A binder for this site has to cover a helical surface of mixed chemistry. Alanines and a glycine offer little side chain to grip, larger nonpolar groups lie beside them, and glutamates and lysines need either water or a polar partner. The target is an ACB domain-containing protein from Apocrita, and the binder is a nanobody.

Target sequence: MSLDQEFEQAAEYLKSLTKRPSKDEFLELYALFKQATIGDVNTDCPALFDLKGQAKWSRWNSKKGISKDKAKESYIAYTMGLLATYK

Starting nanobody: EVQLVESGGGLVQPGGSLRLSCAASDYLFSRTPLGWYRQAPGKGREFVAAISRSAVPVYADSVKGRFTISRDNSKNTVYLQMNSLRAEDTAVYYCAALEFPDKVKFYWGQGTQVTVSS

Computed backbone of the complex, before any changes:
């Protein structure tokens, strides 16, 4: 099984969660997913009035320097915690 | 053969430190993320930390800044360094592995008791 296939499977299993992750858990999943698929943040920080956009951008920016493959591995490992918590 | 064996539990005072070890079989160590869960009496199992095959850690919010997960590839071992321990950290700590891709499959060790008490 390839790393890409494992990453895709983890994302698919997270869709089956019956309970919503916390805001912080959502931001972490979002940031790891963006780092895994795009890499380092490639957009400007959103305007100050866009609080949700700033939170997402900041969490993604905090992953800067992590390779796509390492971000995929981290996403899979983070899924480990969430599946045990919310399954 | 698939195996996870924890060690290093014990009794410590609040504010103290303890290092847990998890020896894993070659199969699990090389192919899956490894991590730590804990279970206090009368409570459900709680995620503590996990580490990817390339040593990228993730932590539960409750332990960030106090616990450090690491791996030693030469010994097929994952460690949990627990600092600034509190009474609420008292639990049986389990090493776990999560295998994809066909099914979500957890492998569990036997557990090691950590008790934080004066």
């Amino acid at each position: 099984m390839s790393l890409d296939q494992e990453f895709e499977q983890a994302a698919e299993y997270l869709k089956s969660l019956t309970k919503r992750p916390s805001k912080d858990e959502f931001l972490e999943l979002y940031a790891l997913f963006k780092q895994a698929t795009i890499g380092d943040v490639n957009t400007d920080c959103p305007a100050l009035f866009d609080l949700k956009g700033q939170a997402k951008w900041s969490r993604w920016n905090s992953k800067k320097g992590i390779s796509k493959d390492k971000a995929k591995e981290s996403y899979i490992a983070y899924t480990m915690g969430l599946l045990a918590t919310y399954k | 053969e698939v195996q996870l064996v924890e060690s290093g539990g014990g009794l410590v005072q609040p504010g103290g430190s303890l290092r847990l070890s998890c020896a894993a079989s070659d199969y699990l160590f090389s192919r899956t993320p490894l991590g730590w869960y804990r279970q206090a009496p009368g409570k459900g199992r709680e995620f503590v930390a996990a580490i990817s095959r390339s040593a990228v850690p993730v932590y539960a919010d409750s332990v960030k800044g106090r616990f450090t997960i690491s791996r030693d590839n030469s010994k097929n071992t994952v460690y949990l360094q627990m600092n600034s321990l509190r009474a609420e950290d008292t639990a049986v700590y389990y090493c776990a592995a999560l295998e994809f891709p066909d099914k979500v499959k957890f492998y569990w060790g036997q557990g090691t008791q950590v008790t934080v008490s004066s």

All structures and binding outcomes here are computed predictions, not measurements. Numbering runs sequentially along each chain, without an antibody scheme, and residues belong to the nanobody unless marked as the target's. Each candidate makes one replacement in the baseline, the best design so far.

Should P33L be considered a predicted gain in binding? Yes, and it becomes the baseline. In CDR1, proline rests against target I76, A77 and M80, whereas leucine at this stage touches only target M80. Elsewhere, D61 gains a salt bridge to target R59 and F100 reaches target E6, while Y37 loses its hold on target M80. The benefit may come from the interface settling differently around a longer nonpolar side chain.

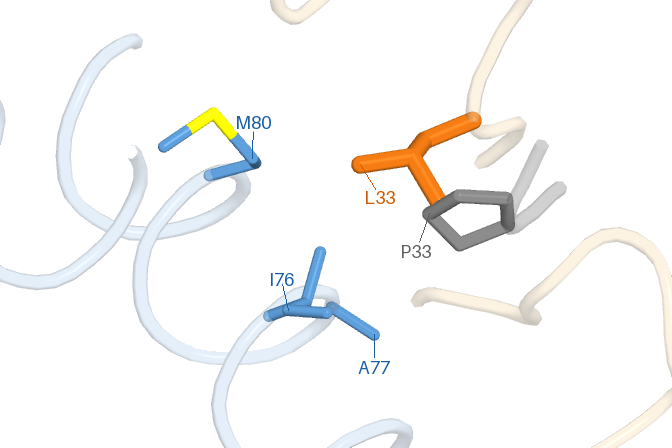
P33L beside target I76, A77 and M80, with the old side chain gray, the new one orange and the target's residues blue. In every panel, a dashed line is a polar contact in that particular model; the description keeps to bonds found in a majority of the models.

In modelled binding, is L98M an improvement or a regression? An improvement, so it is carried forward with L33. This CDR3 position lies against target M80 both before and after. Flexible, unbranched methionine may fit that neighbour more comfortably, though the contacts themselves do not explain the gain.

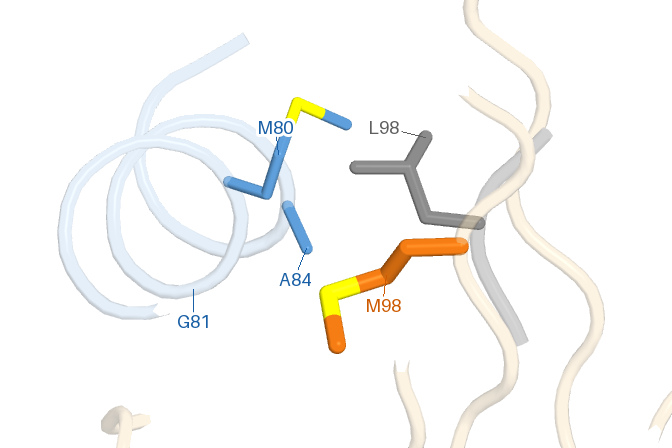
L98M with target M80, G81 and A84.

Is predicted binding preserved, improved or reduced following Y59T? Greatly reduced. The CDR2 tyrosine only grazes target Y78, and threonine makes no lasting contact. V104 gains target M80, but L33 loses target A77, which it touches in the current baseline. Such distant changes suggest that the tyrosine helps position the binding surface.

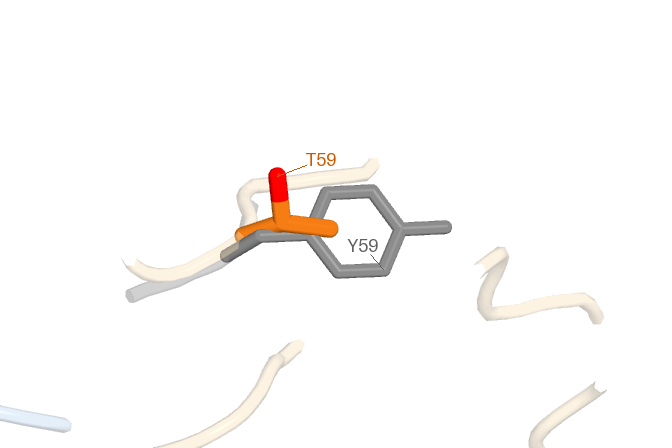
Y59T, with no target residue near enough to draw.

Does Y59V count as a computed gain in binding? No, it is a large loss. Valine also fails to engage the target, and contacts disappear between L33 and target A77, V56 and target S74, and D61 and target D24. Since valine is nonpolar, threonine's hydroxyl is unlikely to be the whole explanation for the previous result.

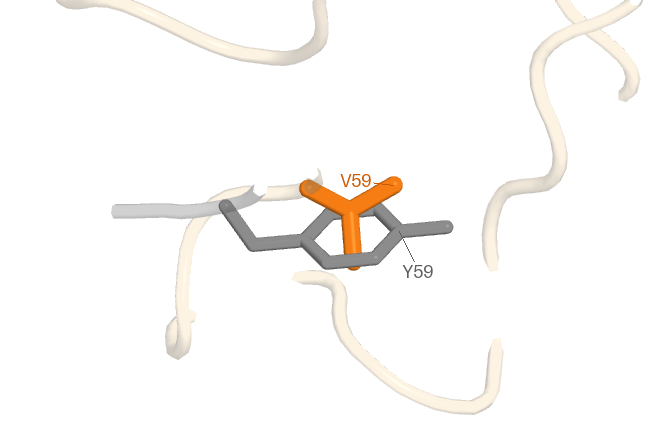
Y59V, with no target residue in drawing range.

Is P57I expected to be a step forward or back for binding? A long step back. The CDR2 proline merely brushes target S74, yet with isoleucine the nanobody cannot be placed reliably. Proline restricts the backbone and may hold its neighbours V56 and V58 against the target.

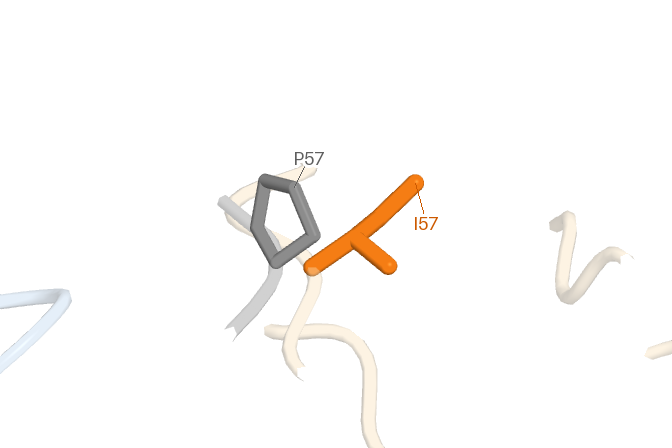
P57I, with no target residue close enough to show.

Does modelled binding hold, rise or fall after V58M? It falls sharply. This CDR2 valine nestles against target S74, A77 and Y78, while the methionine candidate has no dependable binding arrangement. A compact side chain probably suits this close approach to the helix, where extra length has nowhere to go.

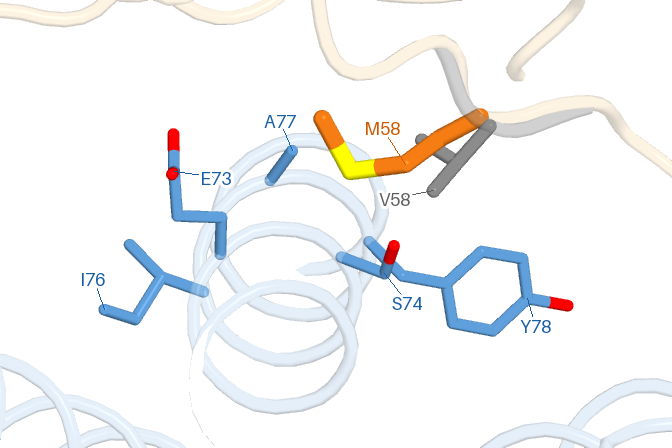
V58M laid onto the earlier design's pose, with target E73, S74, I76, A77 and Y78.

Should L33Y be expected to gain binding? No, it loses binding. Tyrosine keeps leucine's contacts with target A77 and M80, adds target I76 and hydrogen-bonds to target E6. However, P101 comes away from target E6 and Q9. The ring may win its local contacts at the expense of CDR3's fit.

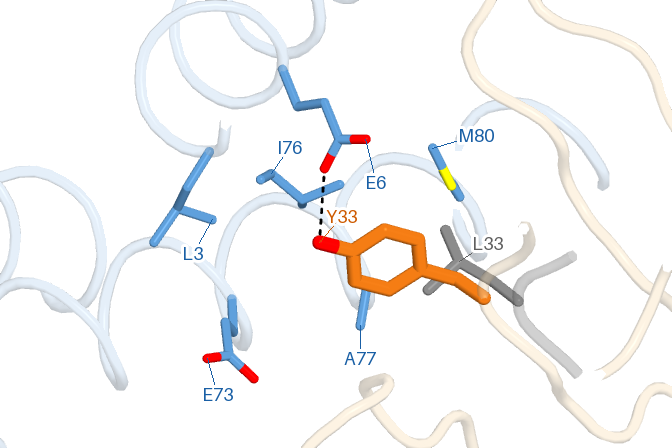
L33Y among target L3, E6, E73, I76, A77 and M80.

For predicted binding, is A50T an advance or a setback? A large setback. Alanine in CDR2 lies just within reach of target A77, and threonine leaves the complex without a trustworthy pose. The gap here may be too tight for a branched, partly polar side chain.

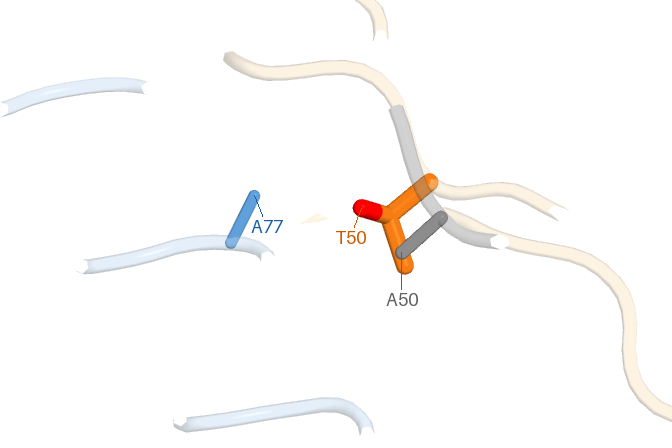
A50T next to target A77.

Is computed binding maintained, strengthened or weakened by Y59I? Much weakened. Tyrosine's glancing contact with target Y78 gives way to an uncertain placement of the whole nanobody. Threonine, valine and isoleucine all branch near the backbone and lack a ring, so either feature could disturb the support that Y59 seems to provide.

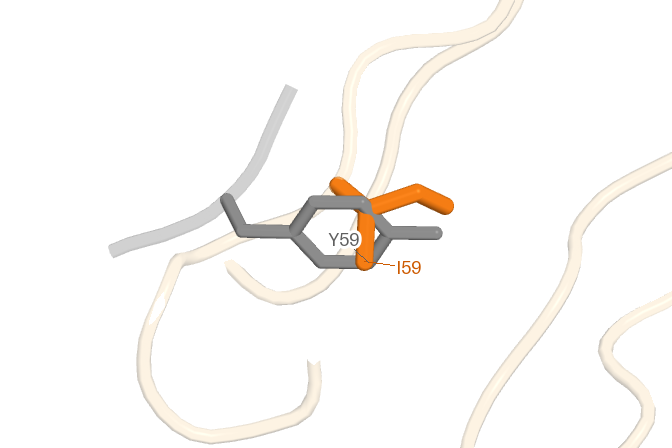
Y59I, with no target residue near enough to appear.

Is F100W a gain-of-binding candidate in the prediction? No, binding declines. The CDR3 phenylalanine spans target E6, Q9, A10 and Y13 on one helix and target I76 and M80 on another. Tryptophan picks up target T79 but gives up target E6 and M80, and P101 also loses target E6. The larger ring apparently has to sit differently between the helices.

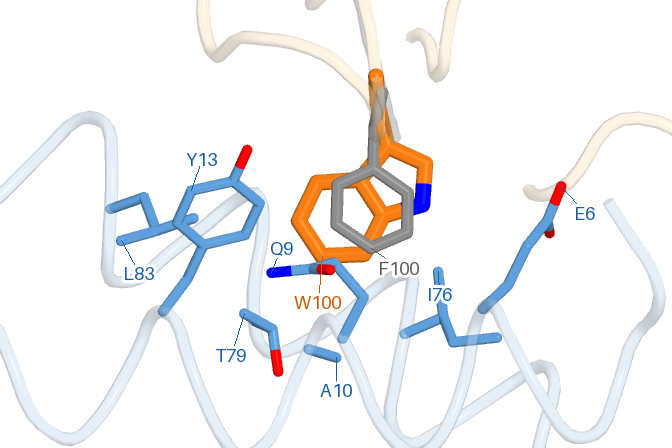
F100W with target E6, Q9, A10, Y13, I76, T79 and L83.

Does F100L improve on the baseline's modelled binding or fall behind it? It falls far behind. Of phenylalanine's partners, leucine retains only target Y13, and P101 loses target E6 and Q9. Together with the tryptophan result, this suggests that the site needs a flat ring of a particular size, and that nonpolar character alone is insufficient.

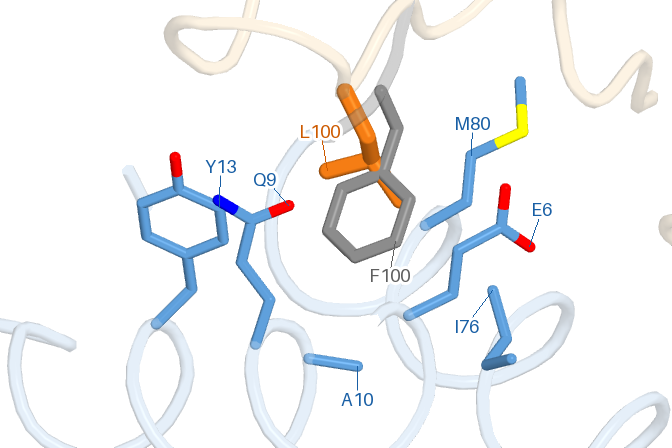
F100L with target E6, Q9, A10, Y13, I76 and M80.

Is expected binding preserved, improved or reduced with P101G? Reduced. Glycine keeps this CDR3 position's backbone hydrogen bond to target Y13 but lacks the ring that meets target M1, E6 and Q9. Some contacts return elsewhere, including L33 with target I76, while K64 loses its salt bridge to target E28. Lost packing and a looser loop could both contribute.

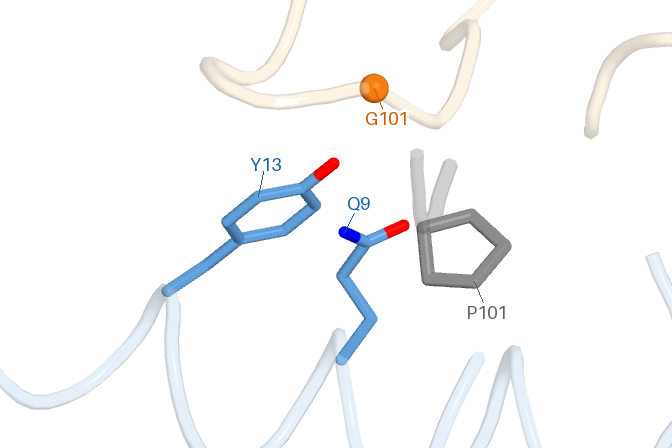
P101G near target Q9 and Y13, with the old binder laid onto the new pose.

Should L33D be counted as a modelled gain in binding? No, it loses heavily. Leucine covers target A77 and M80, whereas the aspartate candidate yields no reliable complex. Pressing a carboxylate against these nonpolar groups would probably strip away its water without supplying a polar partner.

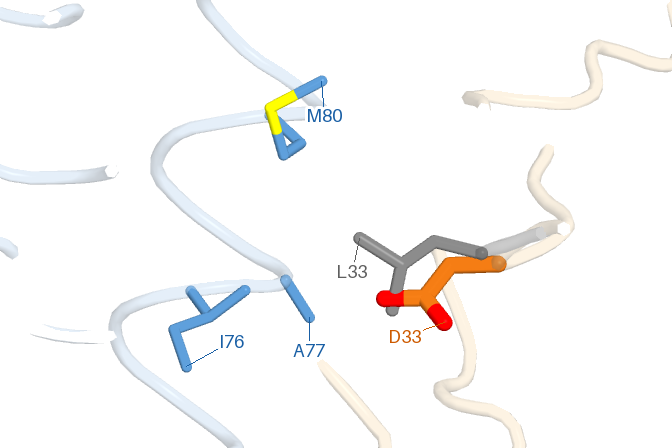
L33D laid onto the earlier design's pose, beside target I76, A77 and M80.

In predicted binding, is V58W an improvement or a regression? A severe regression. Valine's fit against target S74, A77 and Y78 is again replaced by an uncertain pose. Both flexible methionine and rigid tryptophan fare badly, which strengthens the inference that space is limited.

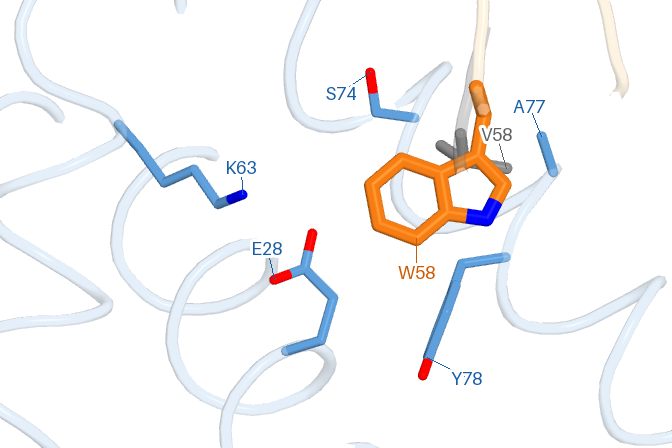
V58W with target E28, K63, S74, A77 and Y78.

Does computed binding stay level, rise or drop following F106N? It drops steeply. This CDR3 phenylalanine covers target M80, L83 and A84, and with asparagine no convincing arrangement emerges. A small polar amide is probably a poor cover for that hydrophobic patch.

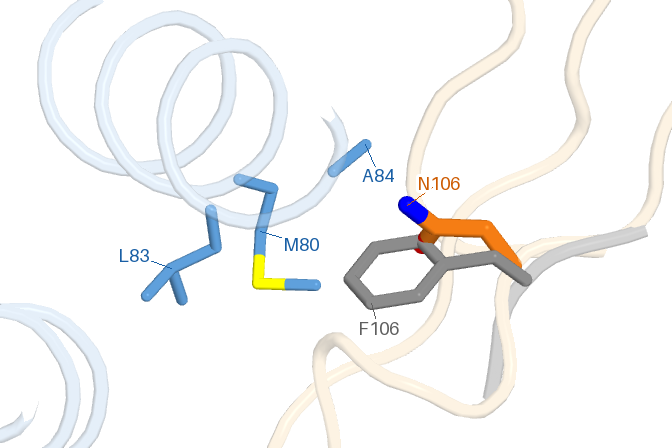
F106N laid onto the earlier design's pose, with target M80, L83 and A84.

Is V104F predicted to gain binding? No, it loses ground. Valine in CDR3 touches target Y13, and phenylalanine keeps that partner while reaching target M80, L83 and K87. The contacts do not explain the loss, although crowding is one possibility.

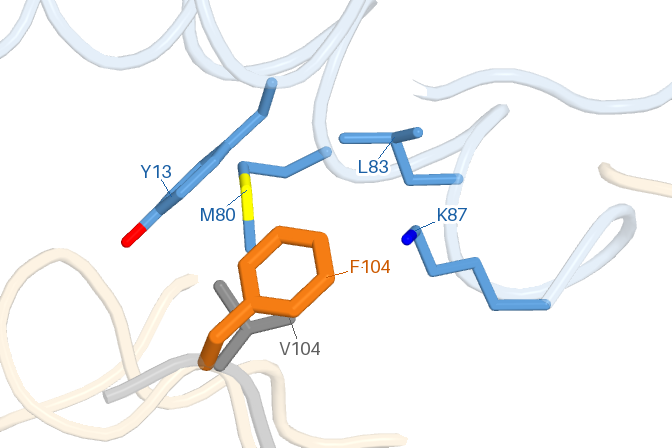
V104F with target Y13, M80, L83 and K87.

Is R53K better or worse than the baseline in modelled binding? Better, and it joins L33 and M98 in the baseline. The CDR2 arginine forms a salt bridge with target E6, whereas lysine keeps the positive charge but has no consistent partner. The contacts leave this gain unexplained, but the bridge appears dispensable.

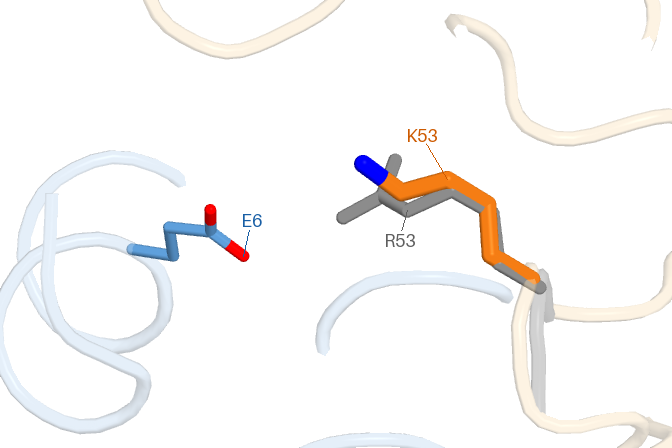
R53K near target E6.

Is predicted binding retained, enhanced or diminished after P101S? Greatly diminished. Like glycine, serine keeps the backbone hydrogen bond to target Y13 and loses the packing against target M1, E6 and Q9. F47 also parts from target Y78 and T85, and new interactions, including a K53 salt bridge to target E6, do not compensate. Both replacements point to the value of proline's ring.

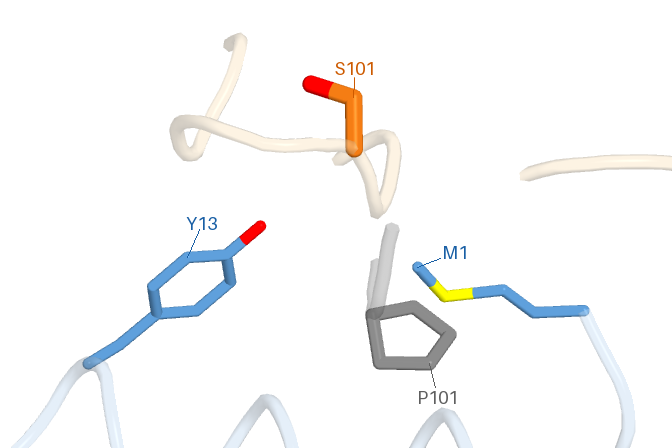
P101S near target M1 and Y13, with the old binder laid onto the new pose.

The best design overall carries P33L, L98M and R53K. Its predicted binding is far better than that of the starting nanobody, and its interface is modelled with moderate confidence.

Final nanobody: EVQLVESGGGLVQPGGSLRLSCAASDYLFSRTLLGWYRQAPGKGREFVAAISKSAVPVYADSVKGRFTISRDNSKNTVYLQMNSLRAEDTAVYYCAAMEFPDKVKFYWGQGTQVTVSS

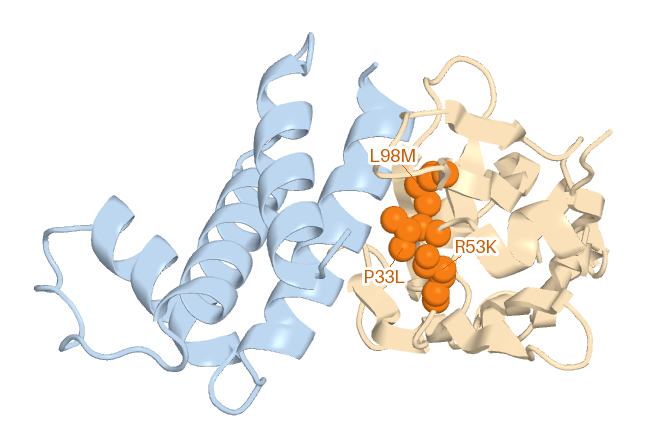
The whole final complex, with the target pale blue, the binder pale orange and the side chains changed by P33L, L98M and R53K as orange spheres.

The predictions favor a binder that surrounds target M80 and its neighbours with nonpolar side chains of well-matched size: leucine at 33, methionine at 98, valine at 104, and phenylalanine at 100 and 106. They favor small residues facing target A77, namely alanine at 50 and valine at 58. Proline at 101 supplies packing, while P57 and Y59 seem to provide support despite little direct contact.

Around this core, the modelled framework residues Y37 and F47 lie over target G81, S52 and S54 hydrogen-bond to target E73, and D61 and K64 pair with target R59 and E28, though no candidate tests these positions. At 53, lysine is preferred to arginine even without a steady contact.

The predictions disfavor aspartate at 33, a small polar residue at 106, added bulk at 50, 58, 100 or 104, and loss of the rings at 57, 59, 100 or 101. They also disfavor tyrosine at 33 despite its added contacts, which suggests that this surface rewards close fit more than extra reach.